# Mutating a minibinder against a DUF2480 family protein

The target is a DUF2480 family protein from unclassified Crocinitomicaceae.

Target sequence: MDDPIRNRIEESGLVQLDLAALLRERTLRNLDLAPQLWQGLAIREREFRNWLKGLDLAPFEGADVAVHCSTEAIVPEWVWMLVTSKLQGVASSVHDCAPAGLEAAVLHRIAEELDPTTFEGKRVVVKGCGLKSGAGPAMRIVERLQPVVKLLMFGEPCSTVPVYKSR

Starting binder: MKIIELGKKDVFLAARQRGDRLKIYLLRKGRGSKDAEVLEELVIVPSEVTERQERRFQQALKDFAERQREELAAQ

Predicted structure:
Amino acid sequence: MDDPIRNRIEESGLVQLDLAALLRERTLRNLDLAPQLWQGLAIREREFRNWLKGLDLAPFEGADVAVHCSTEAIVPEWVWMLVTSKLQGVASSVHDCAPAGLEAAVLHRIAEELDPTTFEGKRVVVKGCGLKSGAGPAMRIVERLQPVVKLLMFGEPCSTVPVYKSR
Amino acid sequence: MKIIELGKKDVFLAARQRGDRLKIYLLRKGRGSKDAEVLEELVIVPSEVTERQERRFQQALKDFAERQREELAAQ
Repeated sequence: MDDPIRNRIEESGLVQLDLAALLRERTLRNLDLAPQLWQGLAIREREFRNWLKGLDLAPFEGADVAVHCSTEAIVPEWVWMLVTSKLQGVASSVHDCAPAGLEAAVLHRIAEELDPTTFEGKRVVVKGCGLKSGAGPAMRIVERLQPVVKLLMFGEPCSTVPVYKSR
Repeated sequence: MKIIELGKKDVFLAARQRGDRLKIYLLRKGRGSKDAEVLEELVIVPSEVTERQERRFQQALKDFAERQREELAAQ
């Protein structure tokens, strides 16, 4: 099924990939583990598991979630797994980043999860997502799509910078 | 990881290894009481603790124990 944005661009002769628009459709949420720790430093396993069991999941439904600890705490790896497991089937994605890093993490995920078959043989214009989230998402687009596209460009349909052209 | 020793008679620490997890019990024994009260049960994985985290954790244990001893002395 074609994405509505891609459909509109195909009708104009180009396929536009607008990562910023895709990001704007996402719901972003944060979950800080620090309040659940002894002195903000260490896990109380029984109490943590009880808190997690009673966690209200409604805010996280369909959201991209940054799970983080705002203190320099000793948080064992398995605790992060517990939280991630609790959010499975509820959140769209779970990331181990500070709130400020969530947009970049989501953009990386979007880029990495593109279905390259929908771009096969196409002339693709990547509309910039800005450098606020770094260049990584655009770099992942090249890695993901270059094997299958006819032409890869950056910019707007009327003002493009060529990046790659197949033989 | 090295866990500092706390006092043994009124406020003390006990640890129990369970695989790669170390369970740390903070205990307090009141004046004239036969049984110790478990104040906290903490879990860490020593191999995942940085030197900075260890220092902060041990300082927090010391501070906690001192507060508990002050409470016992006020009884």

Every structure here is modelled, and every binding outcome is predicted rather than measured.

## The binder's loops and first helix

The first variant makes V45S, in a binder loop where the valine rests against target P76. In terms of predicted binding, V45S is an improvement over the starting design, and it becomes the incumbent, the design to beat. The serine only grazes target P76 and W78, so added packing doesn't explain the gain. A small polar side chain may simply suit this loop better than a branched hydrophobic one.

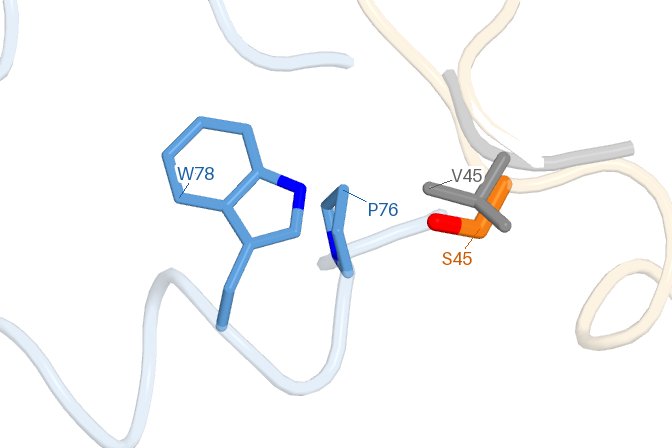
V45S beside target P76 and W78, with the old side chain in gray, the new one in orange and target residues in blue. In every panel, a dashed line is a polar contact in that particular model; only those that persist from model to model count as bonds in the text.

G7I/D10E/V11P changes the binder's first helix and a nearby loop, where none of the old residues keeps contact with the target. With these mutations included, the binder is expected to outbind the incumbent, so all three are carried forward. The new residues also stay off the target, but binder L42 picks up target A42 while binder F64 leaves target W38. Proline might stiffen the loop and shift the fold, though no single mutation can be credited.

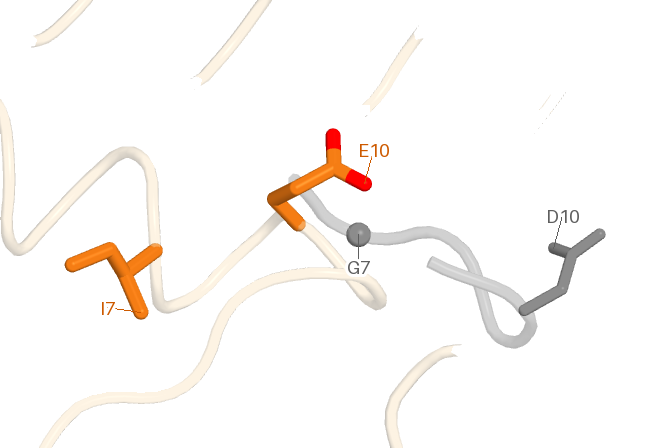
G7I and D10E, with the old binder laid onto the new pose and no target residue near enough to draw.

## The salt bridges and the pairing strand

R52K alters an arginine in the binder's second helix that lies against target E72 and forms a salt bridge with it. If R52K is made, the binder is predicted to bind about equally well, and the incumbent stays. Lysine keeps both interactions, which suggests that either positive side chain will serve. Nearby, binder R56 loses its contact with target L41 and its hydrogen bond to the target E72 backbone, at no apparent cost.

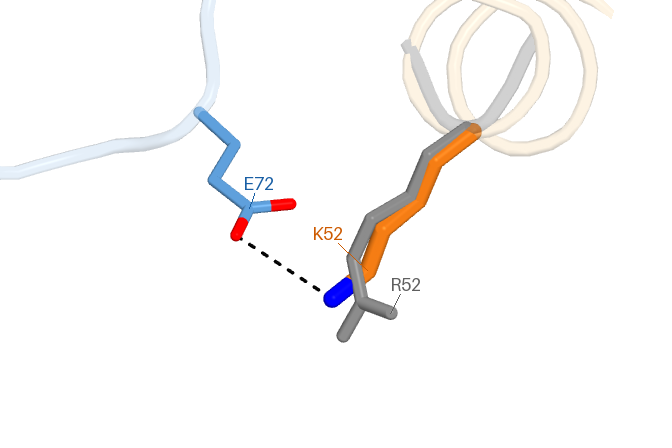
R52K next to target E72.

E40R/R52S changes that same arginine along with binder E40, a third-strand residue that touches target W38, pairs with target R44 and sits near the like charge of target E47. Bottom line on E40R/R52S: much poorer predicted binding, and the pair is dropped. Binder R40 still touches W38 but puts a positive charge beside R44, while binder S52 offers E72 a hydrogen bond in place of a salt bridge. Losing both ion pairs and adding repulsion probably explains the result, though each mutation's share is unknown.

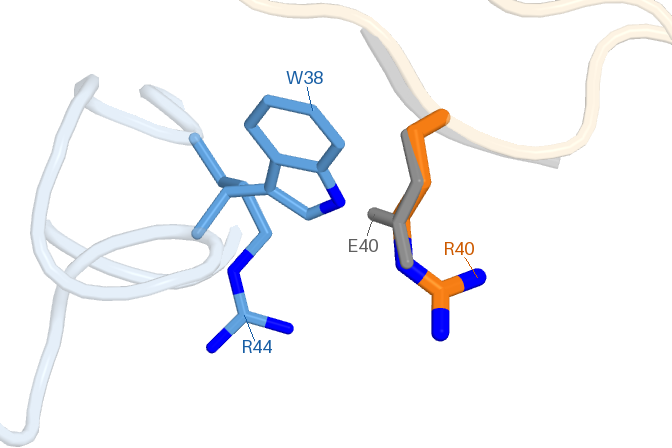
E40R with target W38 and R44.

E41L/V43I stays on the third strand. Binder E41 only brushes target I43, R44 and E45, whereas binder V43 makes a backbone-to-backbone hydrogen bond with target I43 and nestles against target I43 and W78. Carrying E41L/V43I, the binder forms a modelled interaction weaker than the incumbent's, so neither mutation is kept.

Binder L41 remains marginal. The new isoleucine preserves the backbone bond but leans on target E45 instead, and binder L42 loses touch with target R44. Trading hydrophobic neighbours for a charged one could be the cost, although E41L may also contribute.

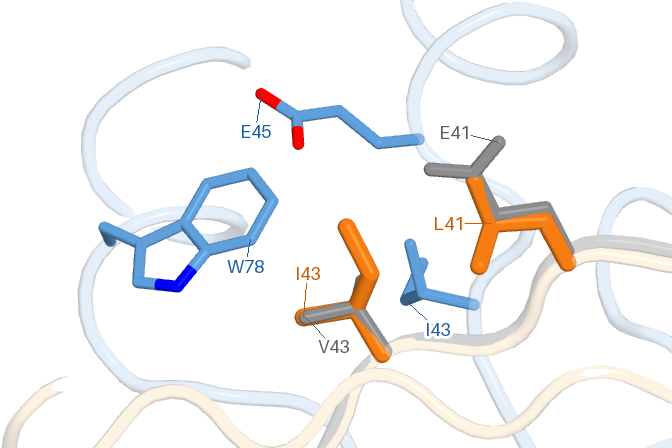
V43I and E41L with target I43, E45 and W78.

## Around target I74, P76 and E77

E48D shortens a binder loop residue that lies against target P76 and E77 and hydrogen bonds to the E77 backbone, despite their matching charges. Predicted consequence of E48D: preserved binding, with the incumbent unchanged. Aspartate gives up the packing and the hydrogen bond while remaining near the charge of E77, so those contacts appear to add little overall.

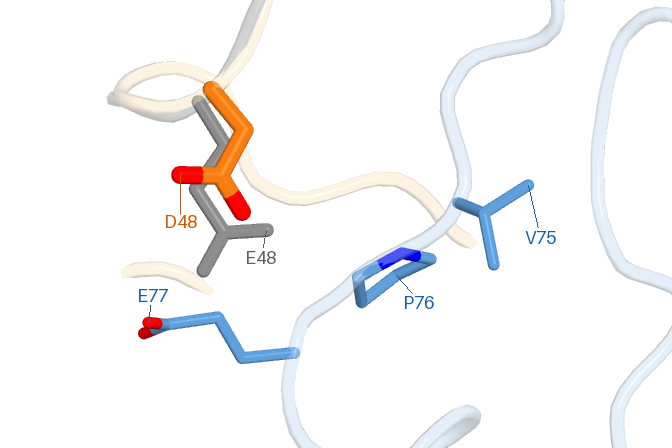
E48D alongside target V75, P76 and E77.

I44L/L61M swaps two hydrophobic binder residues: I44, on the third strand against target I74, and L61, on the second helix against target W38. For computed binding, the pair is neither a gain nor a loss relative to the incumbent, and it isn't adopted. Each replacement keeps its partner, although binder L42 parts from target R44 and binder F57 from W38. Both sites seem to accept another nonpolar side chain of similar size.

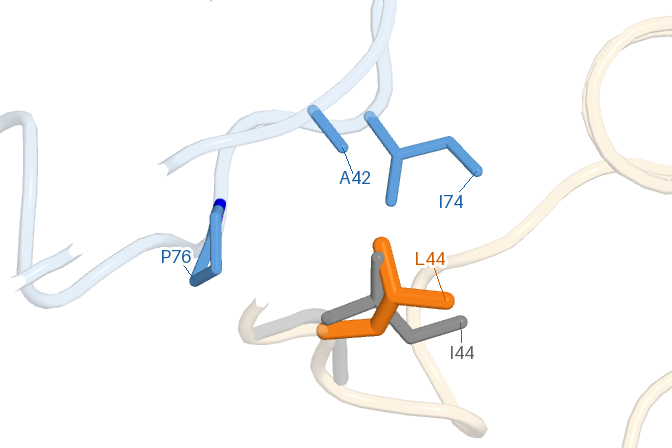
I44L among target A42, I74 and P76.

L42I/E48D/R67E combines the shortened loop residue with changes to binder L42, which sits against target W38, A42 and R44, and binder R67, which just reaches target Q39. As long as this set is included, the binder is expected to underperform the incumbent, so it is discarded.

Binder I42 keeps W38 and A42 but exchanges R44 for target I43, and binder F57 gains target L41. Binder D48 and E67 have little or no contact. Since E48D alone is neutral, suspicion falls on the altered branching at 42 or the charge reversal at 67, which this variant can't separate.

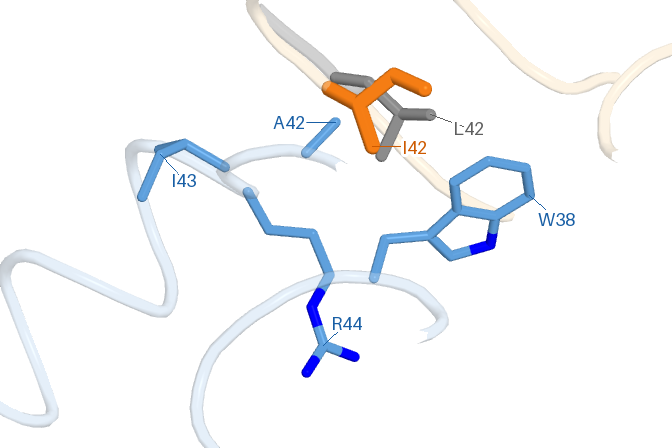
L42I with target W38, A42, I43 and R44.

## The second helix, facing target W38 and E72

L61N puts a polar amide where the binder's leucine meets target W38. If L61N is made, the binder is predicted to bind far worse, and leucine stays. The variant can't be placed reliably on the target, so there are no new contacts to read. Given that methionine is tolerated here, the likely requirement is a nonpolar surface against the tryptophan ring. Burying an amide costs it hydrogen bonds to water and might also unsettle the binder's own core.

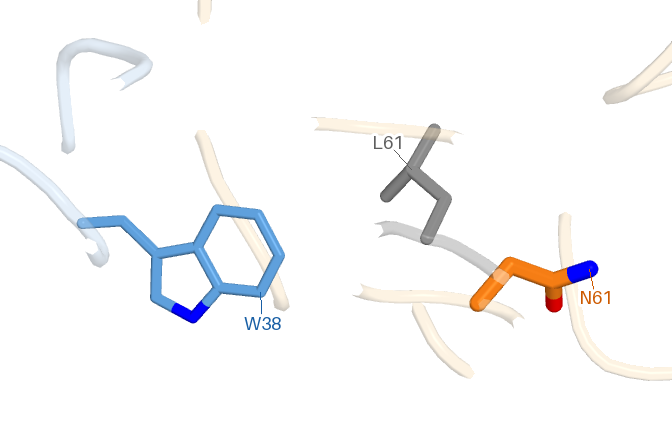
L61N near target W38, with the variant laid onto the earlier design's pose.

E41I/R52F/A60P replaces the binder's peripheral E41, its R52 that pairs with target E72, and its A60 that touches target W38. The bottom line is poorer computed binding, and the incumbent holds. Binder I41 remains peripheral, F52 touches E72 without a charge, and P60 meets target W38 and L41. Binder R56 also loses its salt bridge to E72, and binder V43 its packing against target I43. Proline tends to disrupt helices, so backbone strain and the missing ion pairs are both plausible causes.

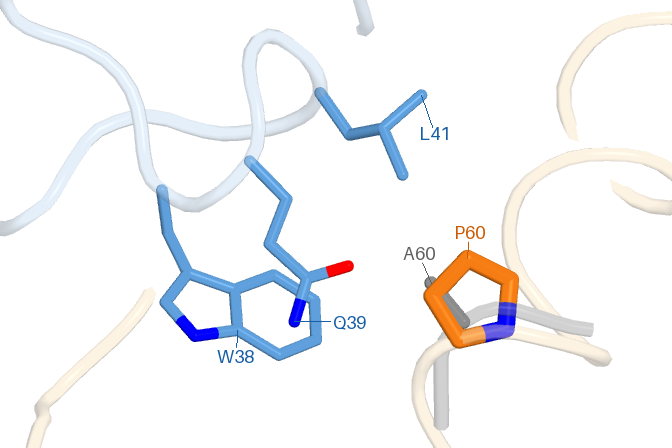
A60P with target W38, Q39 and L41.

R67Q removes the charge from the binder arginine that skims target Q39. Carrying R67Q, the binder forms a predicted interaction that roughly matches the incumbent's, and the mutation is left out. Glutamine makes no lasting target contact, so a positive charge here looks dispensable. That doesn't settle whether a negative one, as in R67E, is harmless.

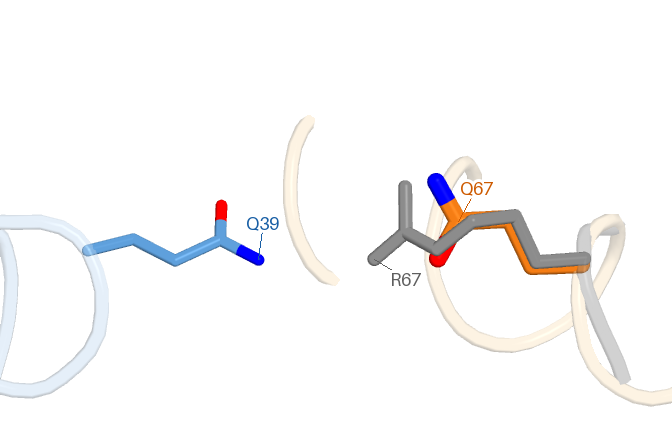
R67Q and target Q39.

R28K/R56L changes two binder arginines. R28 is in a loop with no regular target contact, while R56 touches target L41 and engages target E72 through a salt bridge and a hydrogen bond to its backbone. The predicted consequence is strengthened binding, and this variant becomes the incumbent.

Binder K28 stays off the target, and L56 simply rests against E72, so the contacts alone don't explain the gain. Leucine favors helices and is cheaper to bury than arginine, and binder R52 still supplies a countercharge for E72. That makes R56L a reasonable suspect, but it isn't isolated from R28K.

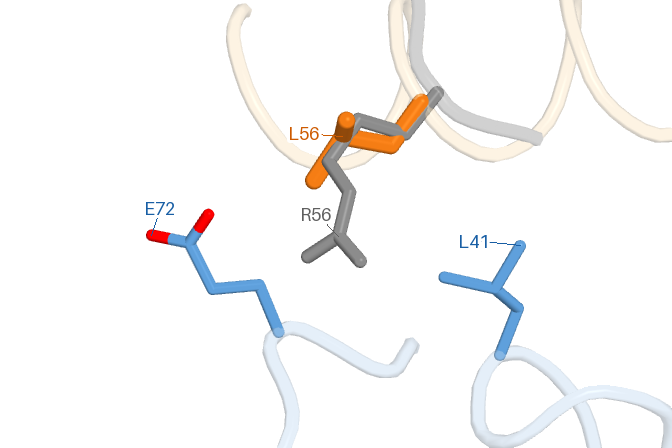
R56L with target L41 and E72.

## The binder surface beyond the contact patch

R16K/D20N/G32L alters the binder's first strand and two loops, at positions with no persistent target contact. In terms of modelled binding, the set is neither a gain nor a loss, and the incumbent remains. The replacements find no target partners either, which probably explains the lack of effect.

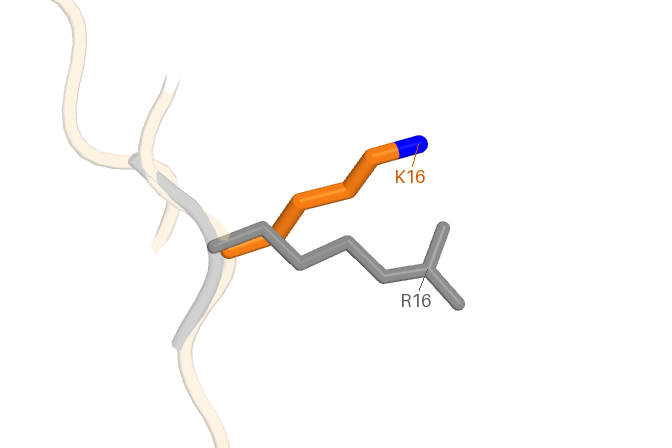
R16K, with no target residue close enough to show.

D20N/G32L takes only the two loop mutations, both outside the interface. With this pair included, the binder is expected to track the incumbent closely, and it isn't retained. Neither new residue engages the target. Binder E48 slips off target P76, another sign that this contact may matter little.

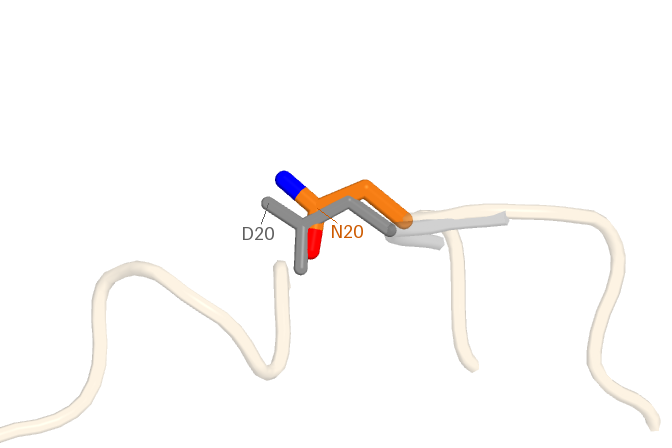
D20N, with no target residue within drawing range.

K8E/K29G/G32L removes two binder lysines, from the first helix and a loop, and again replaces loop residue G32. None of the three holds on to the target. If these mutations are made, predicted binding is about equally good, so the incumbent stands. The new residues form no stable contacts, and the shift toward negative charge presumably lies too far from the interface to matter.

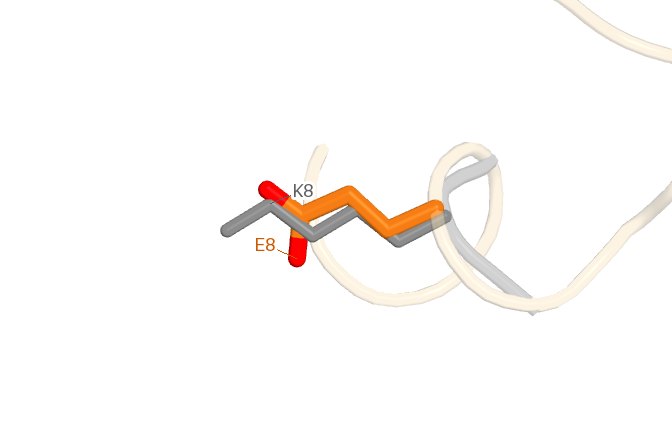
K8E from K8E/K29G/G32L, with no target residue near enough to draw.

K8E alone reverses the charge of that first-helix lysine, which has no target partner. Bottom line on K8E: predicted binding essentially unaffected, and the mutation isn't kept. The glutamate also stays clear of the target, consistent with a position where charge has little bearing on binding.

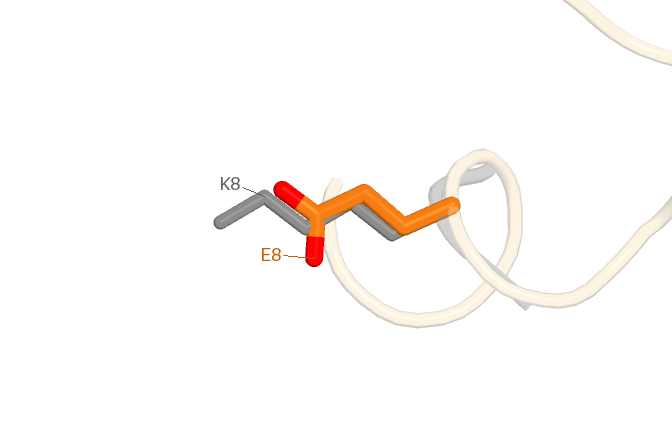
K8E as a single mutation, with no target residue close enough to appear.

## The interface as a whole

The best design carries G7I/D10E/V11P/R28K/V45S/R56L. It is predicted to bind far better than the starting binder, and its interface is modelled with confidence.

Final binder: MKIIELIKKEPFLAARQRGDRLKIYLLKKGRGSKDAEVLEELVISPSEVTERQERLFQQALKDFAERQREELAAQ

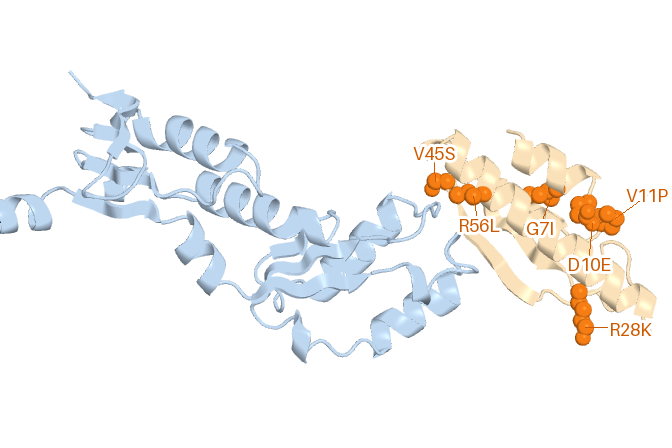
The final complex, with the target in pale blue, the binder in pale orange and side chains that differ from the start as orange spheres.

The predictions favor hydrophobic cover for target W38, supplied by binder L26, L42, F57, A60 and L61, and for target I74, supplied by binder I44, V49 and F57. Position 61 gives the clearest lesson: leucine or methionine serves, while asparagine is very costly. Position 44 accepts isoleucine or leucine. Binder V43 bonds backbone to backbone with target I43, and it is safest to keep both V43 and L42 and to avoid proline at 60, although that evidence comes from combined mutations.

Around this core, the predictions favor complementary charges: binder E40 against target R44, and arginine or lysine at 52 against target E72. Avoid giving up both pairs together. Binder R21 also pairs with target E45, and binder Q53 bonds to the backbone of target A73, but neither is tested by mutation. Extra polar contacts aren't automatically useful, since the best design has leucine at 56 and the hydrogen bond from 48 appears expendable. Beside target P76, the predictions prefer a small serine to valine at binder position 45.